Mutating a minibinder against a DjlA-domain protein

The target is a co-chaperone DjlA N-terminal domain-containing protein from Alphaproteobacteria. Its site is formed by helices and their connecting loops, with nonpolar and charged side chains intermixed. All structures and binding effects here are computed predictions, not measurements.

Target sequence: MSTISPENALIYIMVTMSAVDRAMSDNELRDIGTIVRTLPAFSDFNEERLIPVAKECAAILQEDGGLDAVFGLVRDALPPHLRETGYALAVEIAAADLSVGAEEIRLMQLLRDTLDIDKLTAAAIERGARARHMPL

Starting binder, 64 residues: SLTKKETKKKYKKITKRFRPKDAKSEDDVDFDAMSPKEKSEYFYLKLLAKQQASGKSLVELLFN

Computed backbone of the complex, before any changes:
Amino acid sequence: MSTISPENALIYIMVTMSAVDRAMSDNELRDIGTIVRTLPAFSDFNEERLIPVAKECAAILQEDGGLDAVFGLVRDALPPHLRETGYALAVEIAAADLSVGAEEIRLMQLLRDTLDIDKLTAAAIERGARARHMPL
Amino acid sequence: SLTKKETKKKYKKITKRFRPKDAKSEDDVDFDAMSPKEKSEYFYLKLLAKQQASGKSLVELLFN
Repeated sequence: MSTISPENALIYIMVTMSAVDRAMSDNELRDIGTIVRTLPAFSDFNEERLIPVAKECAAILQEDGGLDAVFGLVRDALPPHLRETGYALAVEIAAADLSVGAEEIRLMQLLRDTLDIDKLTAAAIERGARARHMPL
Repeated sequence: SLTKKETKKKYKKITKRFRPKDAKSEDDVDFDAMSPKEKSEYFYLKLLAKQQASGKSLVELLFN
């Protein structure tokens, strides 16, 4: 396993968060697709690569030690200026229905450690996501 | 490779070992007490159990 692209690393984060979500009611790839189509980090990303990249991540995740492998690839591929972006995307996936399960909380904690996101920054990102998803 | 029965047995073993004093359900675990290897195994078993319960691979679950 060598290095993956920064764009693939961001997708791996989002796929991993989706995989632990207990309430997989819709095609989770739809939500990831919307993010890929709208965020500046993906402006040069070939949208047709989304499904193959998500499949690569899932194939790694389903093996013993897969989470360590995915997070290792993400840590090595994501430049420092995109670490907070990566965490924000994880929070976006986890917060989509305003109901964050225990596994998503635990996974976000592991991701914070992997990306070296300090506690104050992580809390600010989480608070912002909650504010954005608050219903009327 | 693990059967549904073996997966359930391994999951119960790790959750019992790391059960917090104020546990309210069998899914309550002291995750911070786990080593990195135990945390990885914990998630592996949860994902495997999800696949076994649905009869779908992780890829199939993500695409549905």

The binder meets this site mainly through helices 2 and 3. In each round, a script mutates the working design, the best binder so far.

Round 1, Q51M, ranks higher and becomes the working design. The binder's Gln51, in helix 2, only grazes target Gln62, whereas methionine packs against it. The flexible, nonpolar side chain probably fits better along that glutamine's methylene groups.

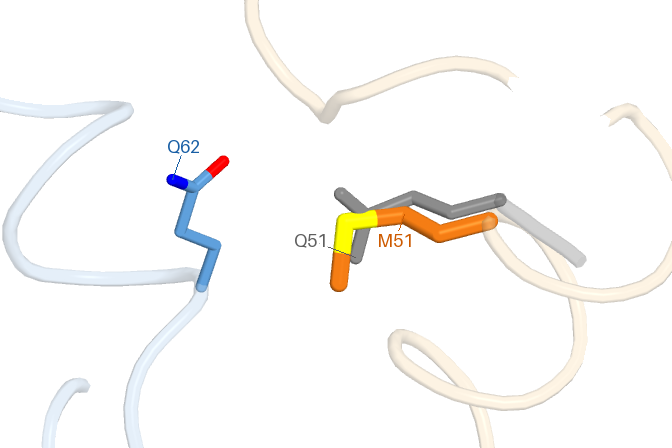
Q51M beside target Gln62, with the old side chain gray, the new one orange and target residues blue. Throughout, dashed lines are the polar contacts of just the one model drawn; only those that persist from model to model count as bonds in the text.

Round 2, Y44R, is strongly disfavored by the calculation. Tyr44, in binder helix 2, lies across target Gln62, Glu63 and Asp64. Arginine hydrogen-bonds to the Gln62 backbone but leaves Glu63, and binder Glu41 ends up near the like charge of target Asp64. Both lost packing and repulsion may contribute.

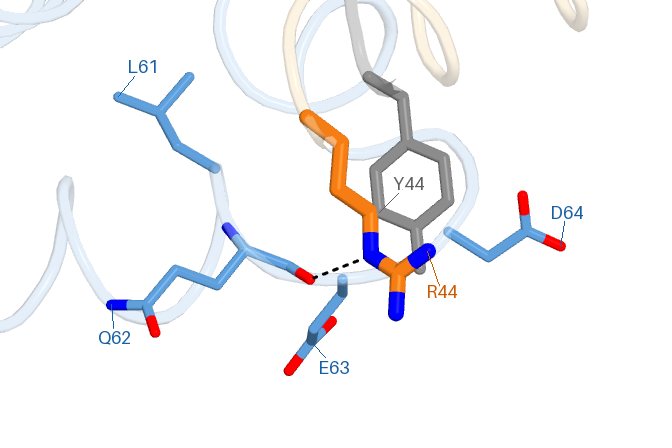
Y44R with target Leu61 through Asp64.

Round 3, Y44L/K50R, ranks far lower. It replaces both that tyrosine and the binder's Lys50, which reaches from helix 2 to hydrogen-bond with the backbone of target Ala19 and Asp21. The variant cannot be placed reliably, and neither mutation can be blamed alone.

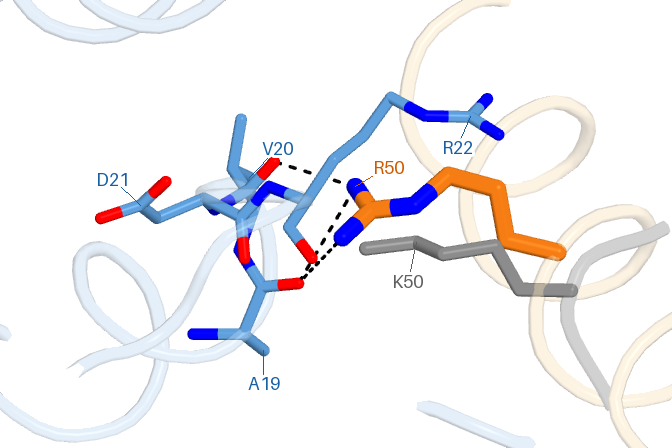
K50R with target Ala19 through Arg22.

With L58V in round 4, predicted affinity is lower. Leu58, in binder helix 3, touches target Ala19, Ala58, Leu61 and Gln62. Valine loses Ala19 and Leu61, apparently being too short to fill this nonpolar patch.

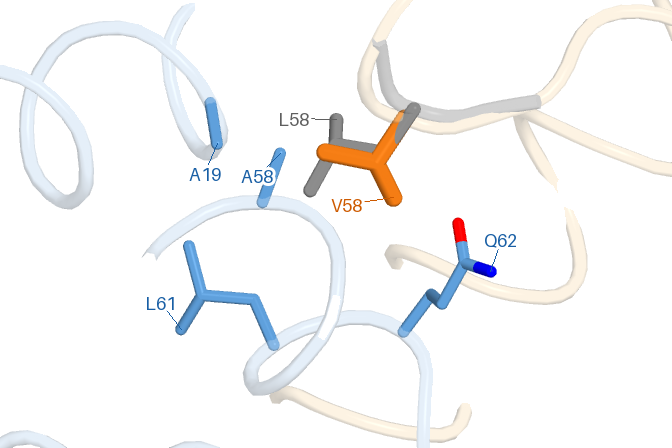
L58V among target Ala19, Ala58, Leu61 and Gln62.

Round 5, F31R/F43V, is predicted to be very damaging. The binder's loop residue Phe31 rests on target Arg106, while its Phe43, in helix 2, meets target Val20, Leu67, Arg106 and Leu107. Removing both rings probably sacrifices much hydrophobic contact, though no dependable pose emerges to show it.

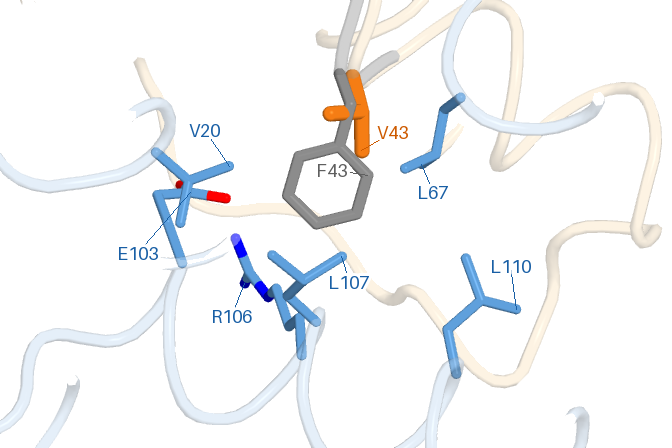
F43V overlaid on the earlier pose, near target Val20, Leu67, Arg106 and Leu107.

Round 6, I14L/K39Y/S40I, gives a better predicted binder, and all three mutations are kept. In binder helix 2, Lys39 only brushes target Leu110, but Tyr39 nestles among target Leu67, Glu103, Arg106, Leu107 and Leu110 and hydrogen-bonds to the Glu103 backbone. Binder Ile40 trades serine's hydrogen bond to target Asp68 for packing against Leu67 and Asp68. Position 14, in helix 1, has no lasting target contact either way. The ring among leucines looks the likeliest contributor, but this round does not isolate it.

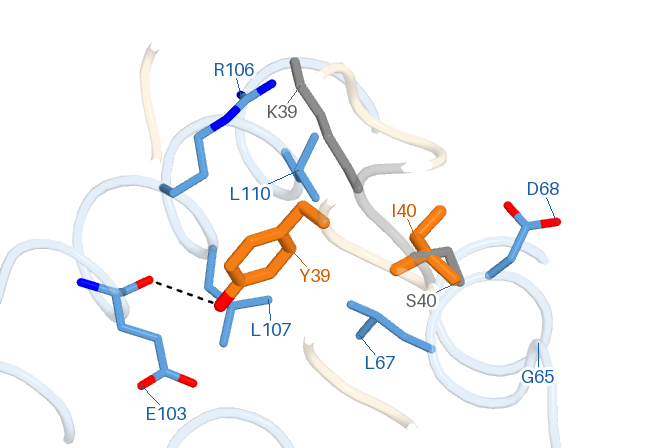
K39Y/S40I with target Leu67, Asp68, Glu103, Arg106, Leu107 and Leu110.

Round 7, Y39E, ranks far lower. The binder loses the ring's contacts and has no credible placement. A carboxylate is presumably unwelcome among the target's leucines and beside its Glu103.

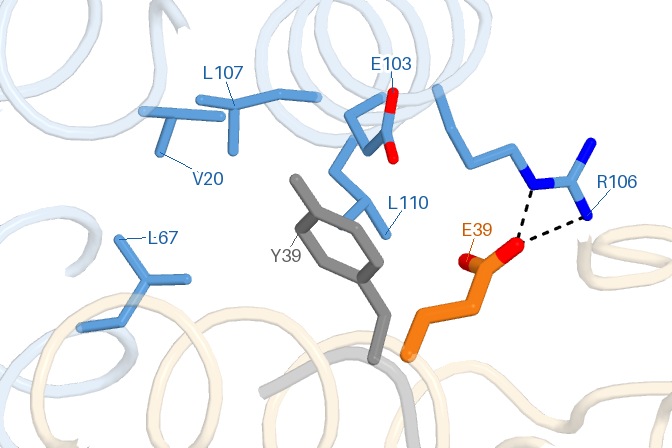
Y39E near target Leu67, Glu103, Leu107 and Leu110.

The calculation strongly disfavors round 8, V59T/L61P/L62Y. In binder helix 3, Val59 contacts target Lys55, while Leu62 and, marginally, Leu61 touch target Met24. Proline may disrupt the helix, or tyrosine may crowd the interface; the variant's pose is too uncertain to say.

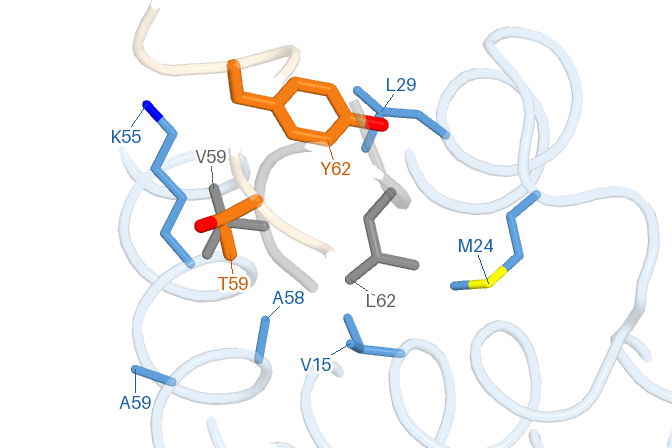
V59T/L62Y overlaid on the earlier pose, near target Met24, Leu29 and Lys55.

Round 9, F43M/K46D, is a much poorer predicted binder. In the working design, Phe43 sits against target Leu61 and Leu67, and Lys46, also in helix 2, forms a salt bridge with target Glu103. Aspartate would put acid against acid, a plausible cause, but the mutations come together and yield no trustworthy pose.

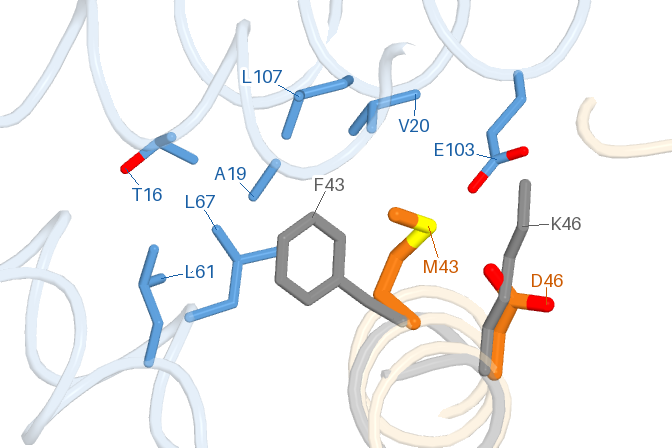
F43M/K46D overlaid on the earlier pose, near target Leu61, Leu67 and Glu103.

Round 10, E38D/V59T, is predicted to be advantageous, and both mutations join the working design. Binder position 38, in helix 2, has no persistent target contact as either acid, and Thr59 leans on target Lys55 just as valine does. The contacts do not explain the gain.

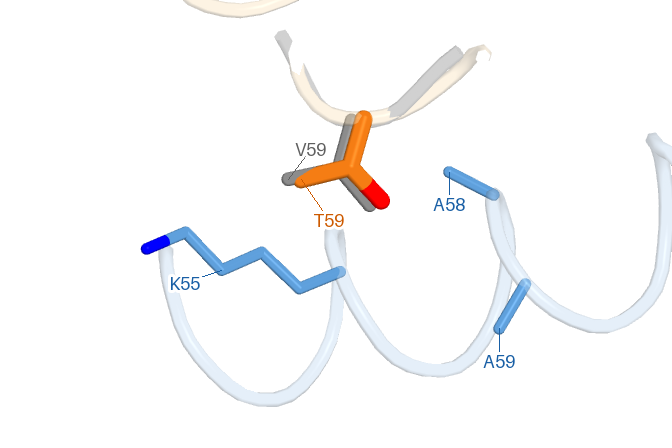
V59T with target Lys55, Ala58 and Ala59.

Round 11, Y44R/T59V/L62I, ranks about level and is not adopted. Here binder Arg44 keeps the packing along target Gln62 to Asp64 and adds hydrogen bonds to the backbone there. Binder Val59 reaches target Ile51 and Ala54 as well as Lys55, while position 62 shifts from target Ala19, Ala23 and Met24 to Val15 and Ser18. Binder Leu58 loses target Leu61 and Gln62, so gains and losses may cancel.

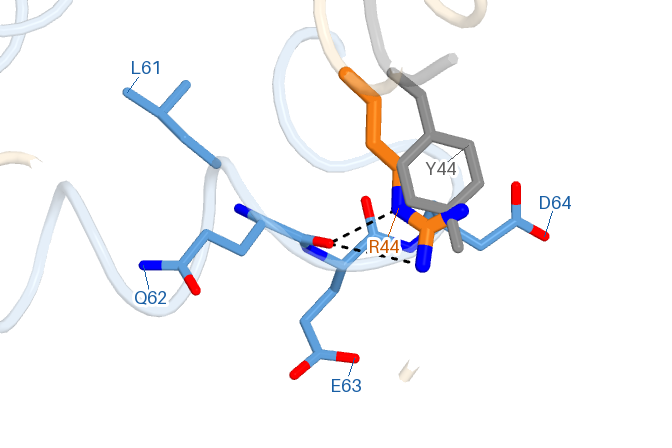
Y44R beside target Leu61, Gln62, Glu63 and Asp64.

In round 12, Y44R alone lowers predicted affinity. The arginine forms a salt bridge with target Asp64 but gives up Gln62 and Glu63. A charge pair seems not to repay the loss of the ring's broad contact.

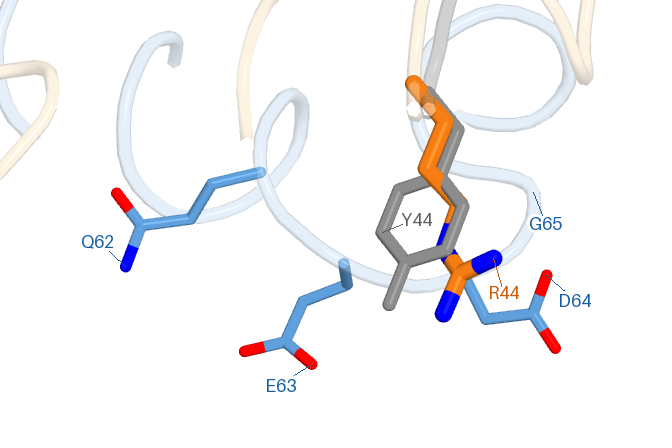
Y44R with target Gln62 through Gly65.

Round 13, Y44R/S57T, also ranks lower. Arginine again pairs with target Asp64, and binder loop position 57 merely skims target Gln62 as serine or threonine. Binder Ile40 loses target Leu67 and Asp68. Threonine evidently does not rescue the arginine.

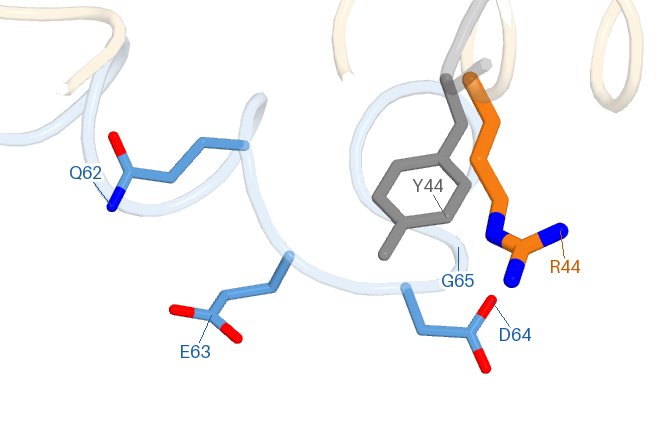
Y44R near target Gln62, Glu63, Asp64 and Gly65.

Round 14, M34F/Y39I/I40V, is heavily disfavored by the calculation. Binder loop position 34 keeps its backbone hydrogen bond to target Arg106, and Val40 still covers target Leu67 and Asp68. Binder Ile39, however, retains only target Arg106 and Leu110. The likeliest reading is that a smaller, branched side chain cannot fill the ring's space.

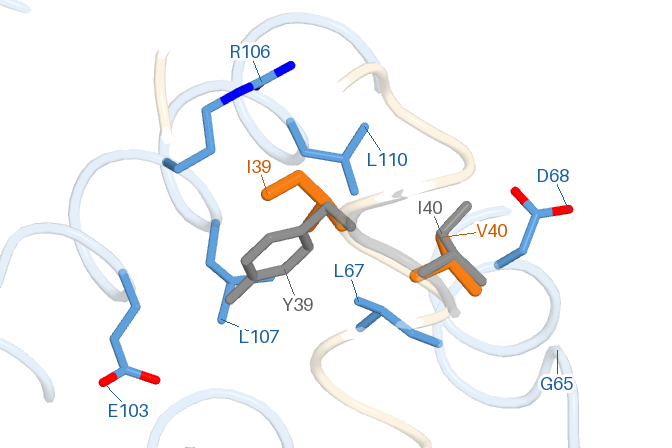
Y39I/I40V with target Leu67, Asp68, Arg106, Leu107 and Leu110.

Round 15, Y39F/T59V, is predicted to be tolerated, ranking about the same, so the working design stands. Binder Phe39 loses target Glu103 but keeps Leu67, Arg106, Leu107 and Leu110, while binder Tyr42 gains a hydrogen bond to that glutamate. Binder Val59 stays on target Lys55. This suggests the ring at 39 matters more than its hydroxyl.

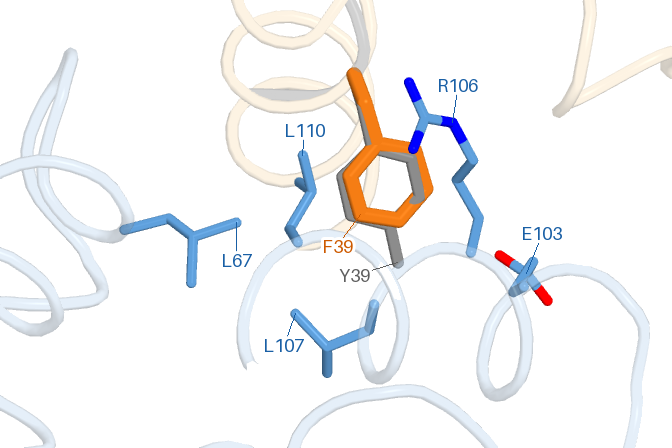
Y39F among target Leu67, Glu103, Arg106, Leu107 and Leu110.

Round 16, I40S/F43L, leaves predicted affinity essentially unchanged and is not kept. Binder Ser40 recovers its hydrogen bond to target Asp68 in place of packing, and Leu43 holds target Val20 and Leu67 without Leu61. Leucine appears to be an adequate hydrophobic substitute, at least in this pairing.

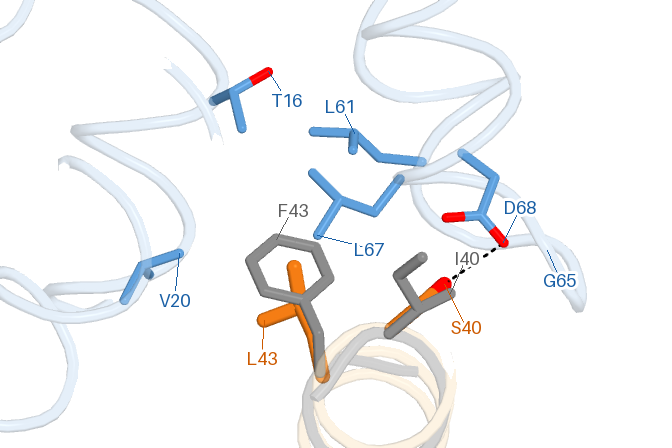
I40S/F43L with target Val20, Leu61, Leu67 and Asp68.

Round 17, Y44Q, gives a poorer predicted binder. Glutamine hydrogen-bonds to the backbone of target Leu61, Gln62, Glu63 and Gly66, but the tyrosine's packing is gone, and binder Phe43 slips off target Leu61. Again, polar bonds seem a poor exchange for a flat ring.

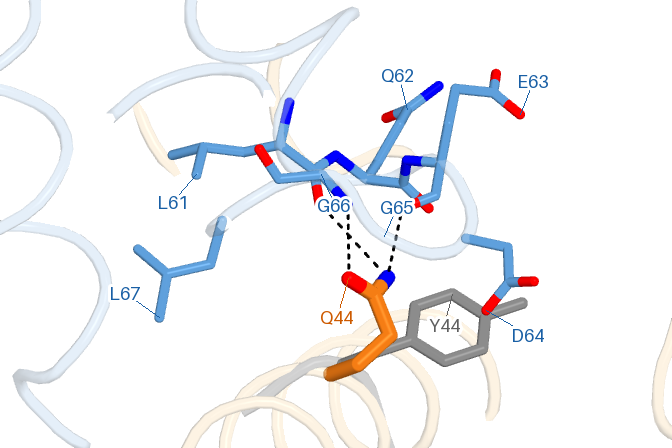
Y44Q with target Leu61 through Leu67.

The best design is that of round 10, which carries I14L/E38D/K39Y/S40I/Q51M/V59T and ranks far higher than the start.

Its sequence: SLTKKETKKKYKKLTKRFRPKDAKSEDDVDFDAMSPKDYIEYFYLKLLAKMQASGKSLTELLFN

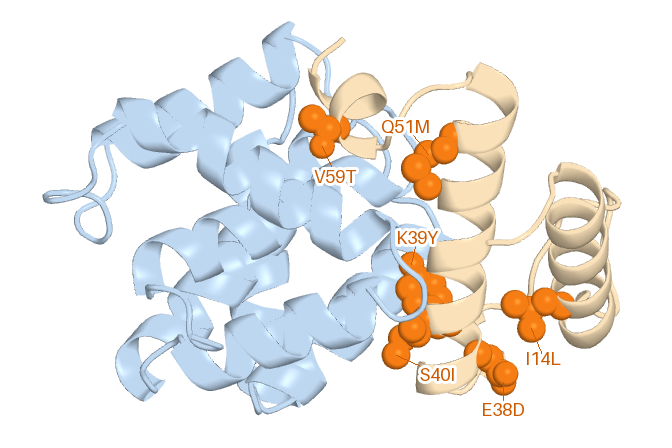
The final complex, with the target pale blue, the binder pale orange and side chains that differ from the start as orange spheres.

For this target, the predictions favor broad nonpolar packing, chiefly from binder helix 2. They prefer an aromatic ring at 39, among target Leu67, Leu107 and Leu110; a sizeable hydrophobe such as phenylalanine or leucine at 43; tyrosine at 44, across target Gln62 to Asp64; and methionine over glutamine at 51. In helix 3, position 58 does better with leucine's reach. Positions 40 and 59 appear more permissive. The best model also keeps binder Phe31 on target Arg106, Lys46 paired with target Asp21 and Glu103, and Leu62 and Phe63 against target Met24 and Leu29 respectively, though none of these is tested alone.

The predictions argue against an acid at 39, valine at 58, and trading the ring at 44 for hydrogen bonds or a salt bridge. Isoleucine at 39, valine at 43, aspartate at 46 and proline in helix 3 are also suspect, although each appears only alongside other mutations.